Biochemist: The target is a bacterial anti-sigma factor antagonist: MNLKINSEEKNNIGVIIVEGEIDMFTSPGLRNKLLPYFKEKIKGIIVDLSGVLFMDSSGIATLVEGLQWSKKNNKDFILTGLGKNVLNSLSLTKLDNVFNIKKDFDDAYKILCKR

The starting nanobody, numbered sequentially along its chain, is: EVQLVESGGGLVQPGGSLRLSCAASGFTFSYYWMSWVRQAPGKGLEWIGRISQQGNTNYNPSLKSLVTISRDNSKNTLYLQMNSLRAEDTATYYCAKDSGGVALSDDKRAIMDYWGQGTTVTVSS

The predicted pose of the binder on its target:
Amino acid sequence: MNLKINSEEKNNIGVIIVEGEIDMFTSPGLRNKLLPYFKEKIKGIIVDLSGVLFMDSSGIATLVEGLQWSKKNNKDFILTGLGKNVLNSLSLTKLDNVFNIKKDFDDAYKILCKR
Amino acid sequence: EVQLVESGGGLVQPGGSLRLSCAASGFTFSYYWMSWVRQAPGKGLEWIGRISQQGNTNYNPSLKSLVTISRDNSKNTLYLQMNSLRAEDTATYYCAKDSGGVALSDDKRAIMDYWGQGTTVTVSS
Repeated sequence: MNLKINSEEKNNIGVIIVEGEIDMFTSPGLRNKLLPYFKEKIKGIIVDLSGVLFMDSSGIATLVEGLQWSKKNNKDFILTGLGKNVLNSLSLTKLDNVFNIKKDFDDAYKILCKR
Repeated sequence: EVQLVESGGGLVQPGGSLRLSCAASGFTFSYYWMSWVRQAPGKGLEWIGRISQQGNTNYNPSLKSLVTISRDNSKNTLYLQMNSLRAEDTATYYCAKDSGGVALSDDKRAIMDYWGQGTTVTVSS
């Protein structure tokens, strides 16, 4: 399984773009891209899941770790570009009401710029 | 303000090839999928394909053998390569900023919120 992750910091915002399938074999790679952004200068993290067709419980757990960081530190953790399968996976665990989900980067960025 | 400017259209003979360009500004190009759409005279819009932020492509199955979409994020430019052109490929070709993901491919018009003015390709002998 191939997971391609591009990440960069823009104006103290972590921007992570994910393409492929997120499962128990690939979620450690996602976690490794998230961890550097768990720091005080970062206002928030945007995770673009628009290239993700499938995500299992290990992927969900990895995203929950980012959410926990944001709540503990009064920061933002925003998911964008969710497709039907990923949204369905979150809905089955009732996490679709817990994550901040936006259509795209611009919508997520507007939230972060208002802090 | 989002701006998309298509270029490279013109008259081409059947069997010929043409490369269209789309220059983008006013948004972070590398953070968005981009789409190509065409409209033949007197016809409805036909989605050609899209390209992800990282270069992965999805094509309309009926056009897949005729087109190649690429992008250069350093130049904020989207490309459409068309080969073996036929008279039915005569159309105005548009690029569009694409906010959706792979699972939203069924309704691409709902996720393409900004379009260029188009460039016209005429395939005629």

Structural biologist: Structures and effects here are computed rather than measured, with each effect resting on how a predicted interface scores.

Biochemist: What do Q54L in CDR2 and L104D in CDR3 do in the first trial?

Structural biologist: The predicted effect is positive, and this variant becomes the current lead. Binder Gln54 hydrogen bonds to the backbone of target Lys4 and Ile17, whereas leucine rests against those residues and Glu19. A nonpolar side chain may suit this strand surface, but the swaps share the credit. Binder position 104 has no steady target contact before or after.

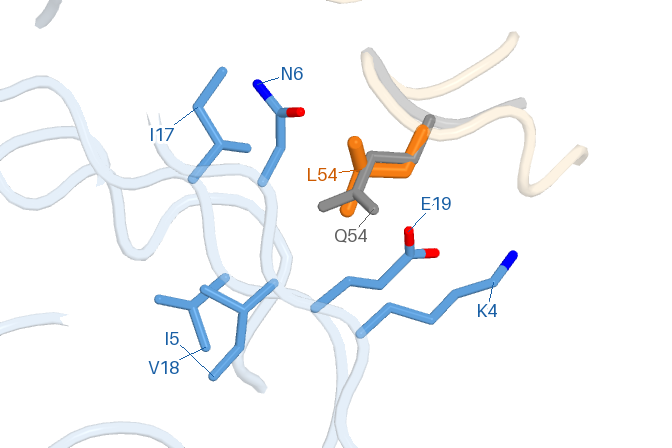
Q54L near target Lys4, Ile17 and Glu19, with the old side chain gray, the new one orange and target residues blue. These views use one predicted model apiece and draw its polar contacts as dashes; the text follows the consensus of the predictions, so the two can differ.

Biochemist: How about T28S in CDR1 with R109F in CDR3?

Structural biologist: The modelled interface improves, so both carry forward. Binder Thr28 only grazes target Lys10 and Phe105, while the smaller serine settles against Phe105. Binder residue 109 makes no steady contact in either form, and binder Lys97 loses its salt bridge to target Asp106. A closer fit at 28 is a plausible cause, though not an isolated one.

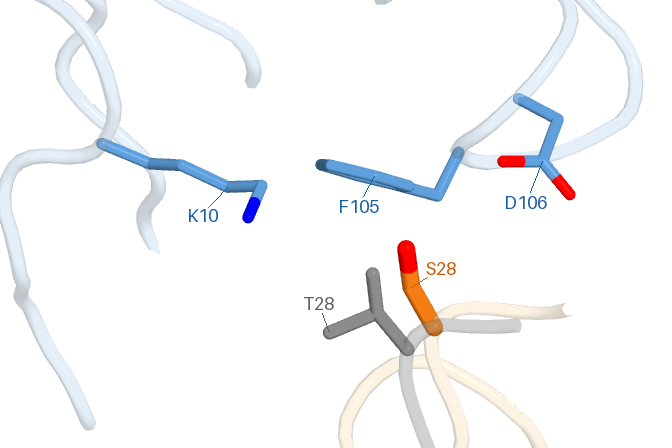
T28S beside target Lys10, Phe105 and Asp106.

Biochemist: What happens with L54W and N56R, both in CDR2?

Structural biologist: They are predicted to be strongly deleterious, and the current lead stays. Tryptophan covers the same target patch as leucine, plus Ile5. Arginine replaces the hydrogen bond from binder Asn56 to target Glu19 with a salt bridge. That looks attractive locally, but binder Tyr31 and Val102 lose contacts, so the added bulk may shift the nanobody's seating.

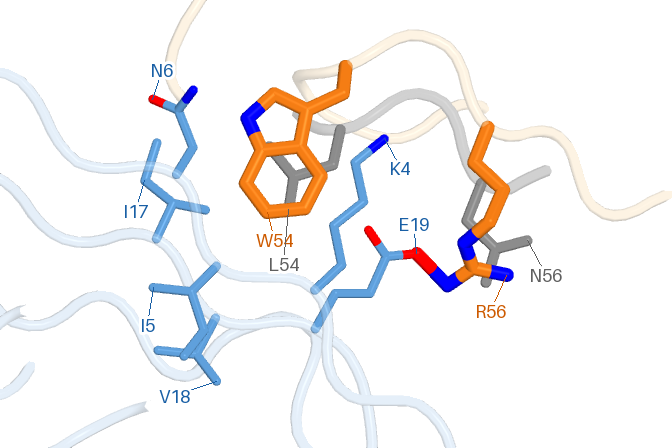
L54W and N56R with target Lys4, Ile5, Asn6, Ile17 and Glu19.

Biochemist: And S52V in CDR2 with D104Y in CDR3?

Structural biologist: That pair is far inferior by the score. Valine still touches target Glu19 but lacks the hydroxyl that bonds to it. In the current lead, binder Asp104 now hydrogen bonds to the backbone of target Lys84 and Asn85, in a helix, whereas tyrosine merely brushes Gly83 and Lys84. Carboxylates are good partners for backbone amides, and either polar loss could matter.

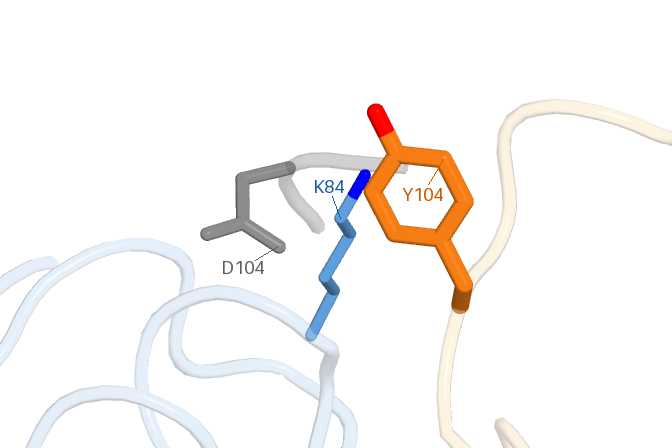
D104Y near target Lys84, with the old binder laid onto the new pose.

Biochemist: What does L54K with N56Y give?

Structural biologist: The predicted effect is negative. Binder Lys54 forms a salt bridge with target Glu8 but gives up leucine's contacts with Lys4, Ile17 and Glu19. Binder Tyr56 lies against target Lys4 and Glu19 without asparagine's hydrogen bond. The new charge pair apparently does not repay those losses.

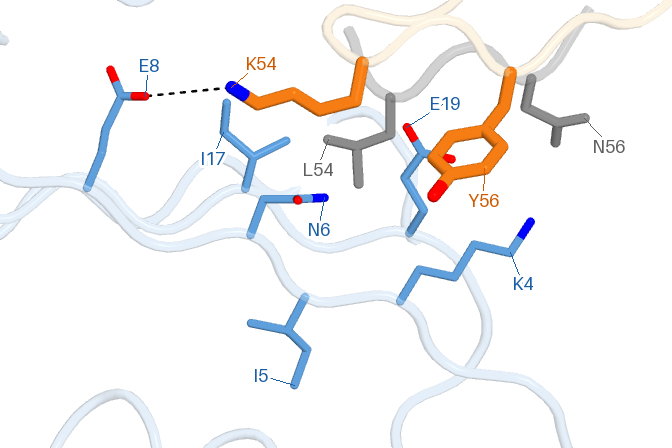
L54K and N56Y among target Lys4, Asn6, Glu8, Ile17 and Glu19.

Biochemist: How does S30W in CDR1 fare with S99F in CDR3?

Structural biologist: The modelled interface deteriorates sharply. Binder residue 30 trades a glancing contact with target Ile17 for one with Glu8. Binder Phe99 presses against target Lys103 and Asp104, where serine hardly reaches Lys103, while binder Tyr31 and Val102 lose contacts. Large rings beside these charged residues may disturb the fit elsewhere.

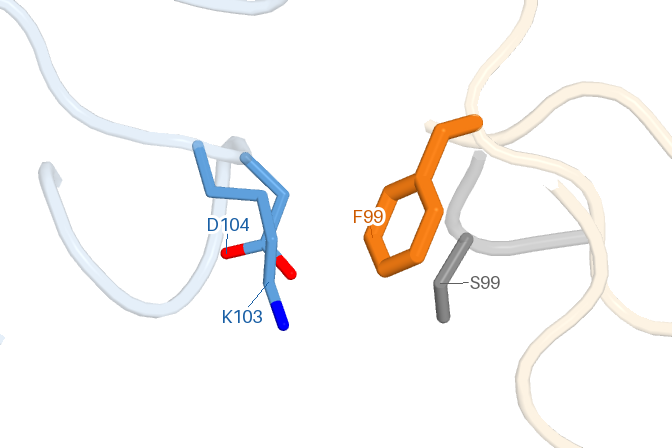
S99F beside target Lys103 and Asp104.

Biochemist: What about Y31L alone, in CDR1?

Structural biologist: It is predicted to destabilize the complex. Binder Tyr31 lies across target Glu8, Lys10, Val15, Ile17 and Phe105, and hydrogen bonds to Glu8. Leucine touches only Glu8 and Phe105 and loses that bond. This partly hydrophobic patch with a charged rim seems to suit a broad ring with a polar tip.

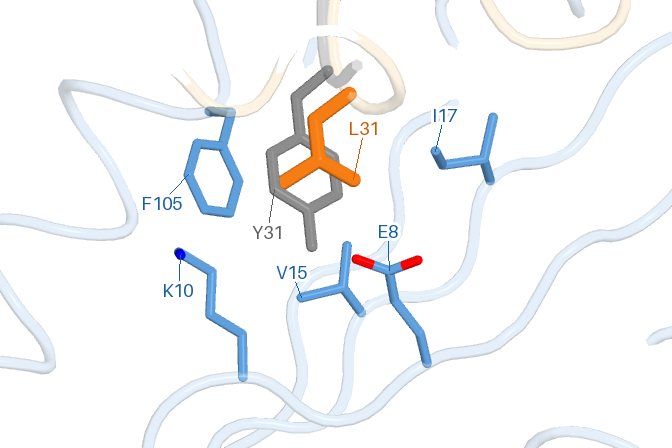
Y31L with target Glu8, Lys10, Val15, Ile17 and Phe105.

Biochemist: And D98I alone, in CDR3?

Structural biologist: It is predicted to be beneficial and joins the current lead. Neither side chain has a steady target contact, so the effect looks indirect, perhaps through the loop's shape or charge. The backbone of binder Ser28 gains a hydrogen bond to target Asp106, and binder Trp33 now meets target Glu19 and Gly51, although binder Val102 loses some packing.

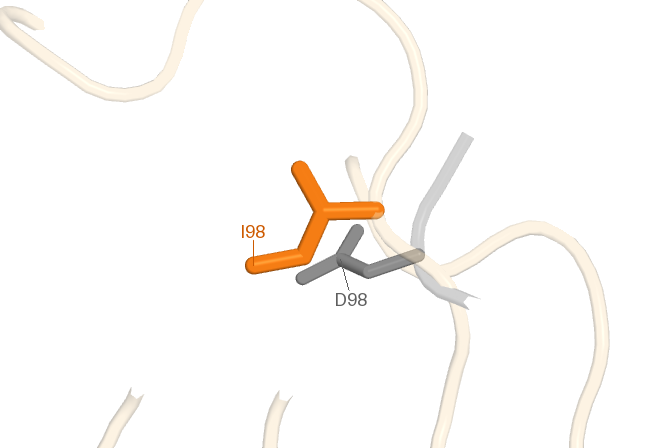
D98I, with no target residue close enough to be drawn.

Biochemist: What does S28P do in CDR1?

Structural biologist: The variant is inferior by the score. Binder Ser28 hydrogen bonds to target Asp106 through its backbone and its side chain. Proline stays against target Phe105 and Asp106, but has neither an amide hydrogen nor a hydroxyl to donate, which probably explains the decline.

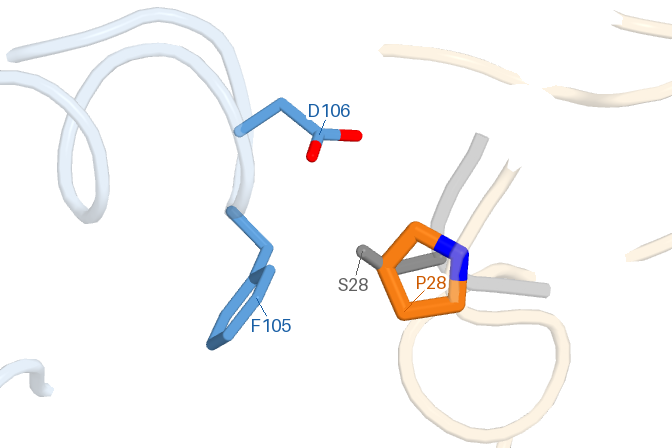
S28P beside target Phe105 and Asp106.

Biochemist: How about W33F in CDR1 with K108P in CDR3?

Structural biologist: The pair is predicted to be neutral and is not kept. Binder Phe33 loses tryptophan's hydrogen bond to target Ser50 and its contact with Glu19, but sits against the loop at Ser50 and Gly51. Binder residue 108 has no steady contact either way. In this pairing, the bond appears dispensable.

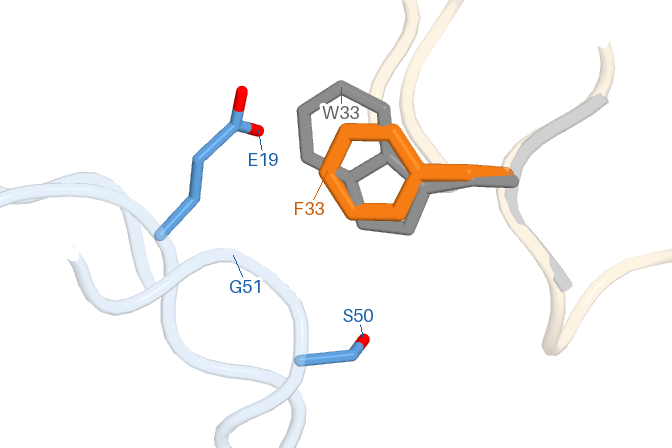
W33F with target Glu19, Ser50 and Gly51.

Biochemist: What if Y31L comes with S99T?

Structural biologist: The modelled interface deteriorates. Of tyrosine's target patch, binder Leu31 retains only Phe105. Binder Thr99 keeps serine's hydrogen bond to target Asp104 and adds contact with Lys103. Since Y31L alone is deleterious in an earlier lead, it is the likelier cause.

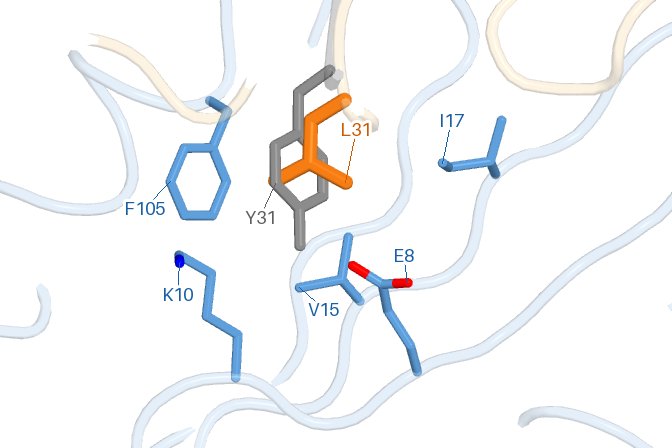
Y31L near target Glu8, Lys10, Val15, Ile17 and Phe105.

Biochemist: What does L54E do by itself?

Structural biologist: Its predicted effect is negative. Binder Leu54 touches target Lys4, Asn6 and Ile17, while glutamate keeps only Asn6, to which it hydrogen bonds. Binder Gln53 also slips off Ile17. This isolated swap supports the inference that nonpolar coverage is worth more here than an added polar bond.

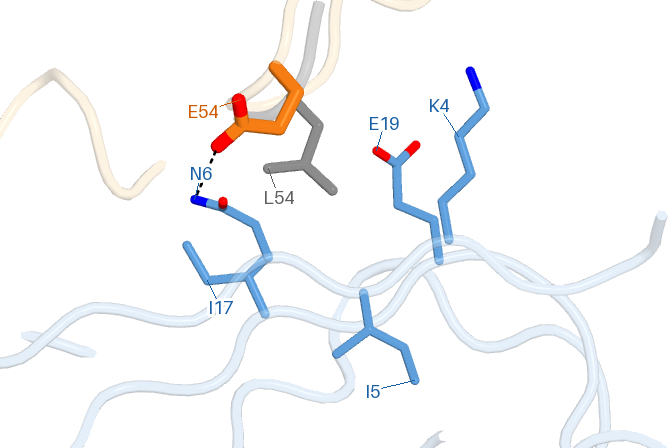
L54E among target Lys4, Asn6, Ile17 and Glu19.

Biochemist: And F27W in CDR1 with S99R?

Structural biologist: Together they are predicted to destabilize the complex. Either ring at binder position 27 only skims target Asp106. Binder Arg99 replaces serine's hydrogen bond with salt bridges to target Asp104 and Asp107, but binder Ser28 and Gly100 lose backbone hydrogen bonds to the target. Accommodating the long side chain may cost more than its charge earns.

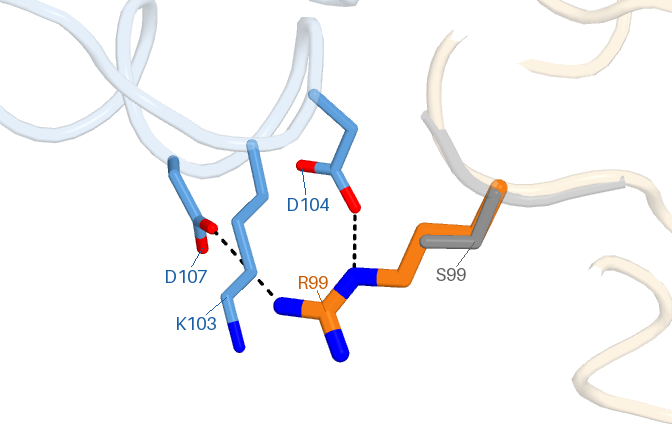
S99R with target Lys103, Asp104 and Asp107.

Biochemist: What comes of Q53Y in CDR2 with A103R in CDR3?

Structural biologist: The predicted effect is strongly negative. Yet binder Tyr53 keeps glutamine's contact with target Ile17 and its hydrogen bonds to Asp48 and Ser50. Binder Arg103 stays on target Leu53, like alanine, and adds Gly51. Binder Gly100 loses its bond to target Asp104, but the contacts do not explain so large a drop.

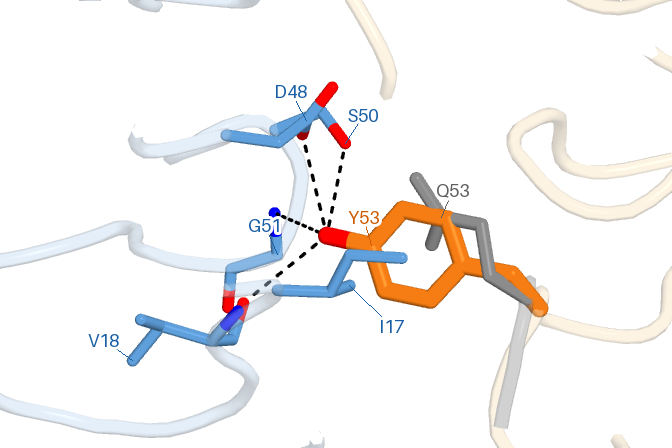
Q53Y near target Ile17, Asp48 and Ser50.

Biochemist: How do S28T and Y32F fare, both in CDR1?

Structural biologist: They are predicted to be deleterious. Binder Thr28 preserves serine's contacts. Binder Phe32, lacking the hydroxyl, loses tyrosine's hydrogen bonds to the backbone and side chain of target Asp106, along with its contact with Phe105. That points toward Y32F, although this trial does not separate the swaps.

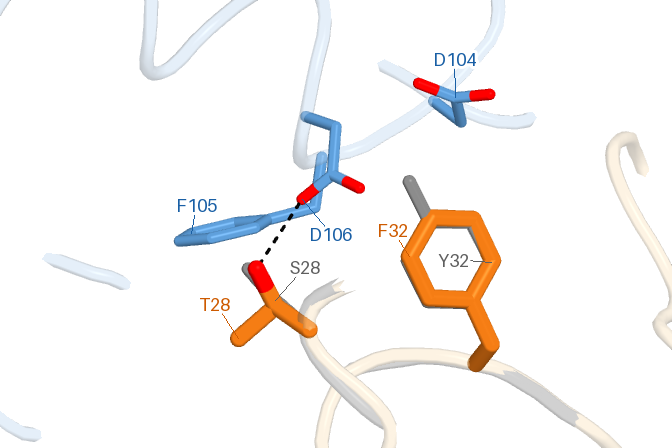
Y32F and S28T beside target Asp104, Phe105 and Asp106.

Biochemist: What about D106G, in the binder's CDR3?

Structural biologist: The score is essentially unchanged, and the current lead stays. Neither aspartate nor glycine holds a steady target contact. Nearby, binder Asp104 loses its contact with target Gly83 and its bond to the Lys84 backbone but gains a bond to Asn85, apparently an even trade.

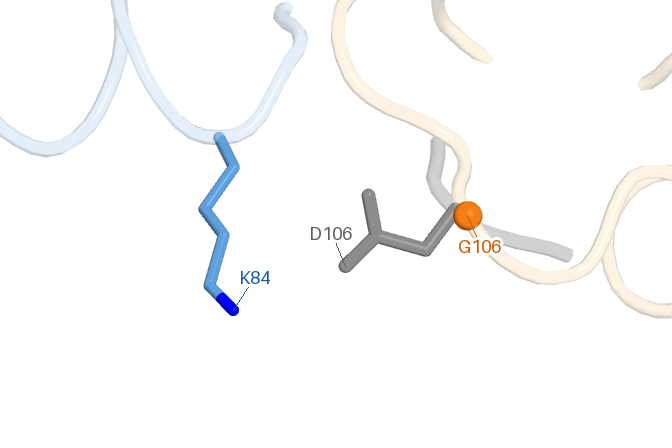
D106G near target Lys84.

Biochemist: And Y31L combined with W33Y?

Structural biologist: The modelled interface deteriorates greatly. Binder Leu31 again holds only target Phe105. Binder Tyr33 keeps target Gly51 but loses Glu19 and the bond to Ser50, and binder Gln53 loses its own Ser50 bond. The drop exceeds those in the other Y31L trials, so Tyr33 may add harm, perhaps because it leaves Ser50 where phenylalanine stays in touch.

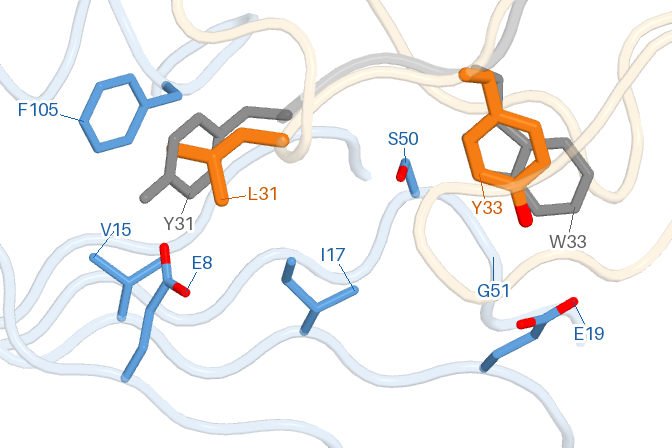
Y31L and W33Y with target Glu8, Ile17, Glu19, Ser50, Gly51 and Phe105.

Biochemist: Which design ranks highest overall?

Structural biologist: The one carrying T28S, Q54L, D98I, L104D and R109F. It is far superior to the start by the score, and its interface is predicted with confidence. Its sequence is: EVQLVESGGGLVQPGGSLRLSCAASGFSFSYYWMSWVRQAPGKGLEWIGRISQLGNTNYNPSLKSLVTISRDNSKNTLYLQMNSLRAEDTATYYCAKISGGVADSDDKFAIMDYWGQGTTVTVSS

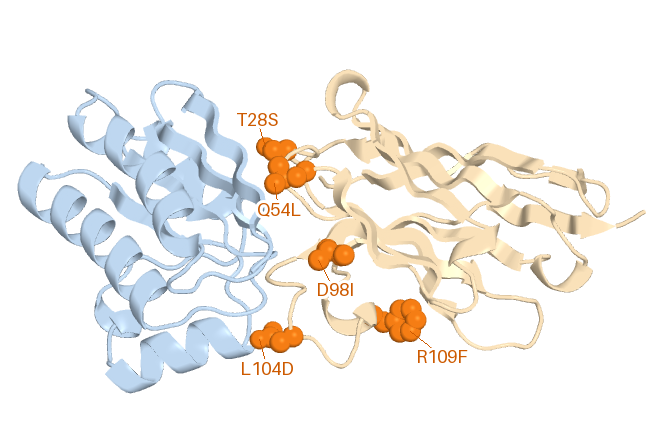
The whole final complex, with the target pale blue, the binder pale orange and side chains that differ from the start as orange spheres.

Biochemist: So what does this target want from a binder?

Structural biologist: In CDR1, the predictions favor tyrosine at 31, spanning target Val15, Ile17 and Phe105 while bonding to Glu8. They also favor hydrogen bond donors for target Asp106, supplied by binder Ser28 and Tyr32. Position 33 appears to accept tryptophan or phenylalanine against the target's Ser50 loop.

In CDR2, they favor a medium nonpolar side chain at 54, over target Ile17. Around it, the small polar Ser52 and Asn56 bond to target Glu19, and Gln53 reaches target Asp48 and Ser50. In CDR3, they favor isoleucine over aspartate at 98, a small polar residue at 99, and aspartate at 104 facing the backbone of target Lys84 and Asn85. Several of these preferences rest on paired swaps, so the evidence is clearest at binder positions 28, 31, 54 and 98.

The predictions disfavor proline at 28, leucine at 31, charge at 54, and the pairs that put bulky side chains at 53, 54, 56 or 99. An added salt bridge is no assurance of a better modelled interface, especially when existing packing or hydrogen bonds give way.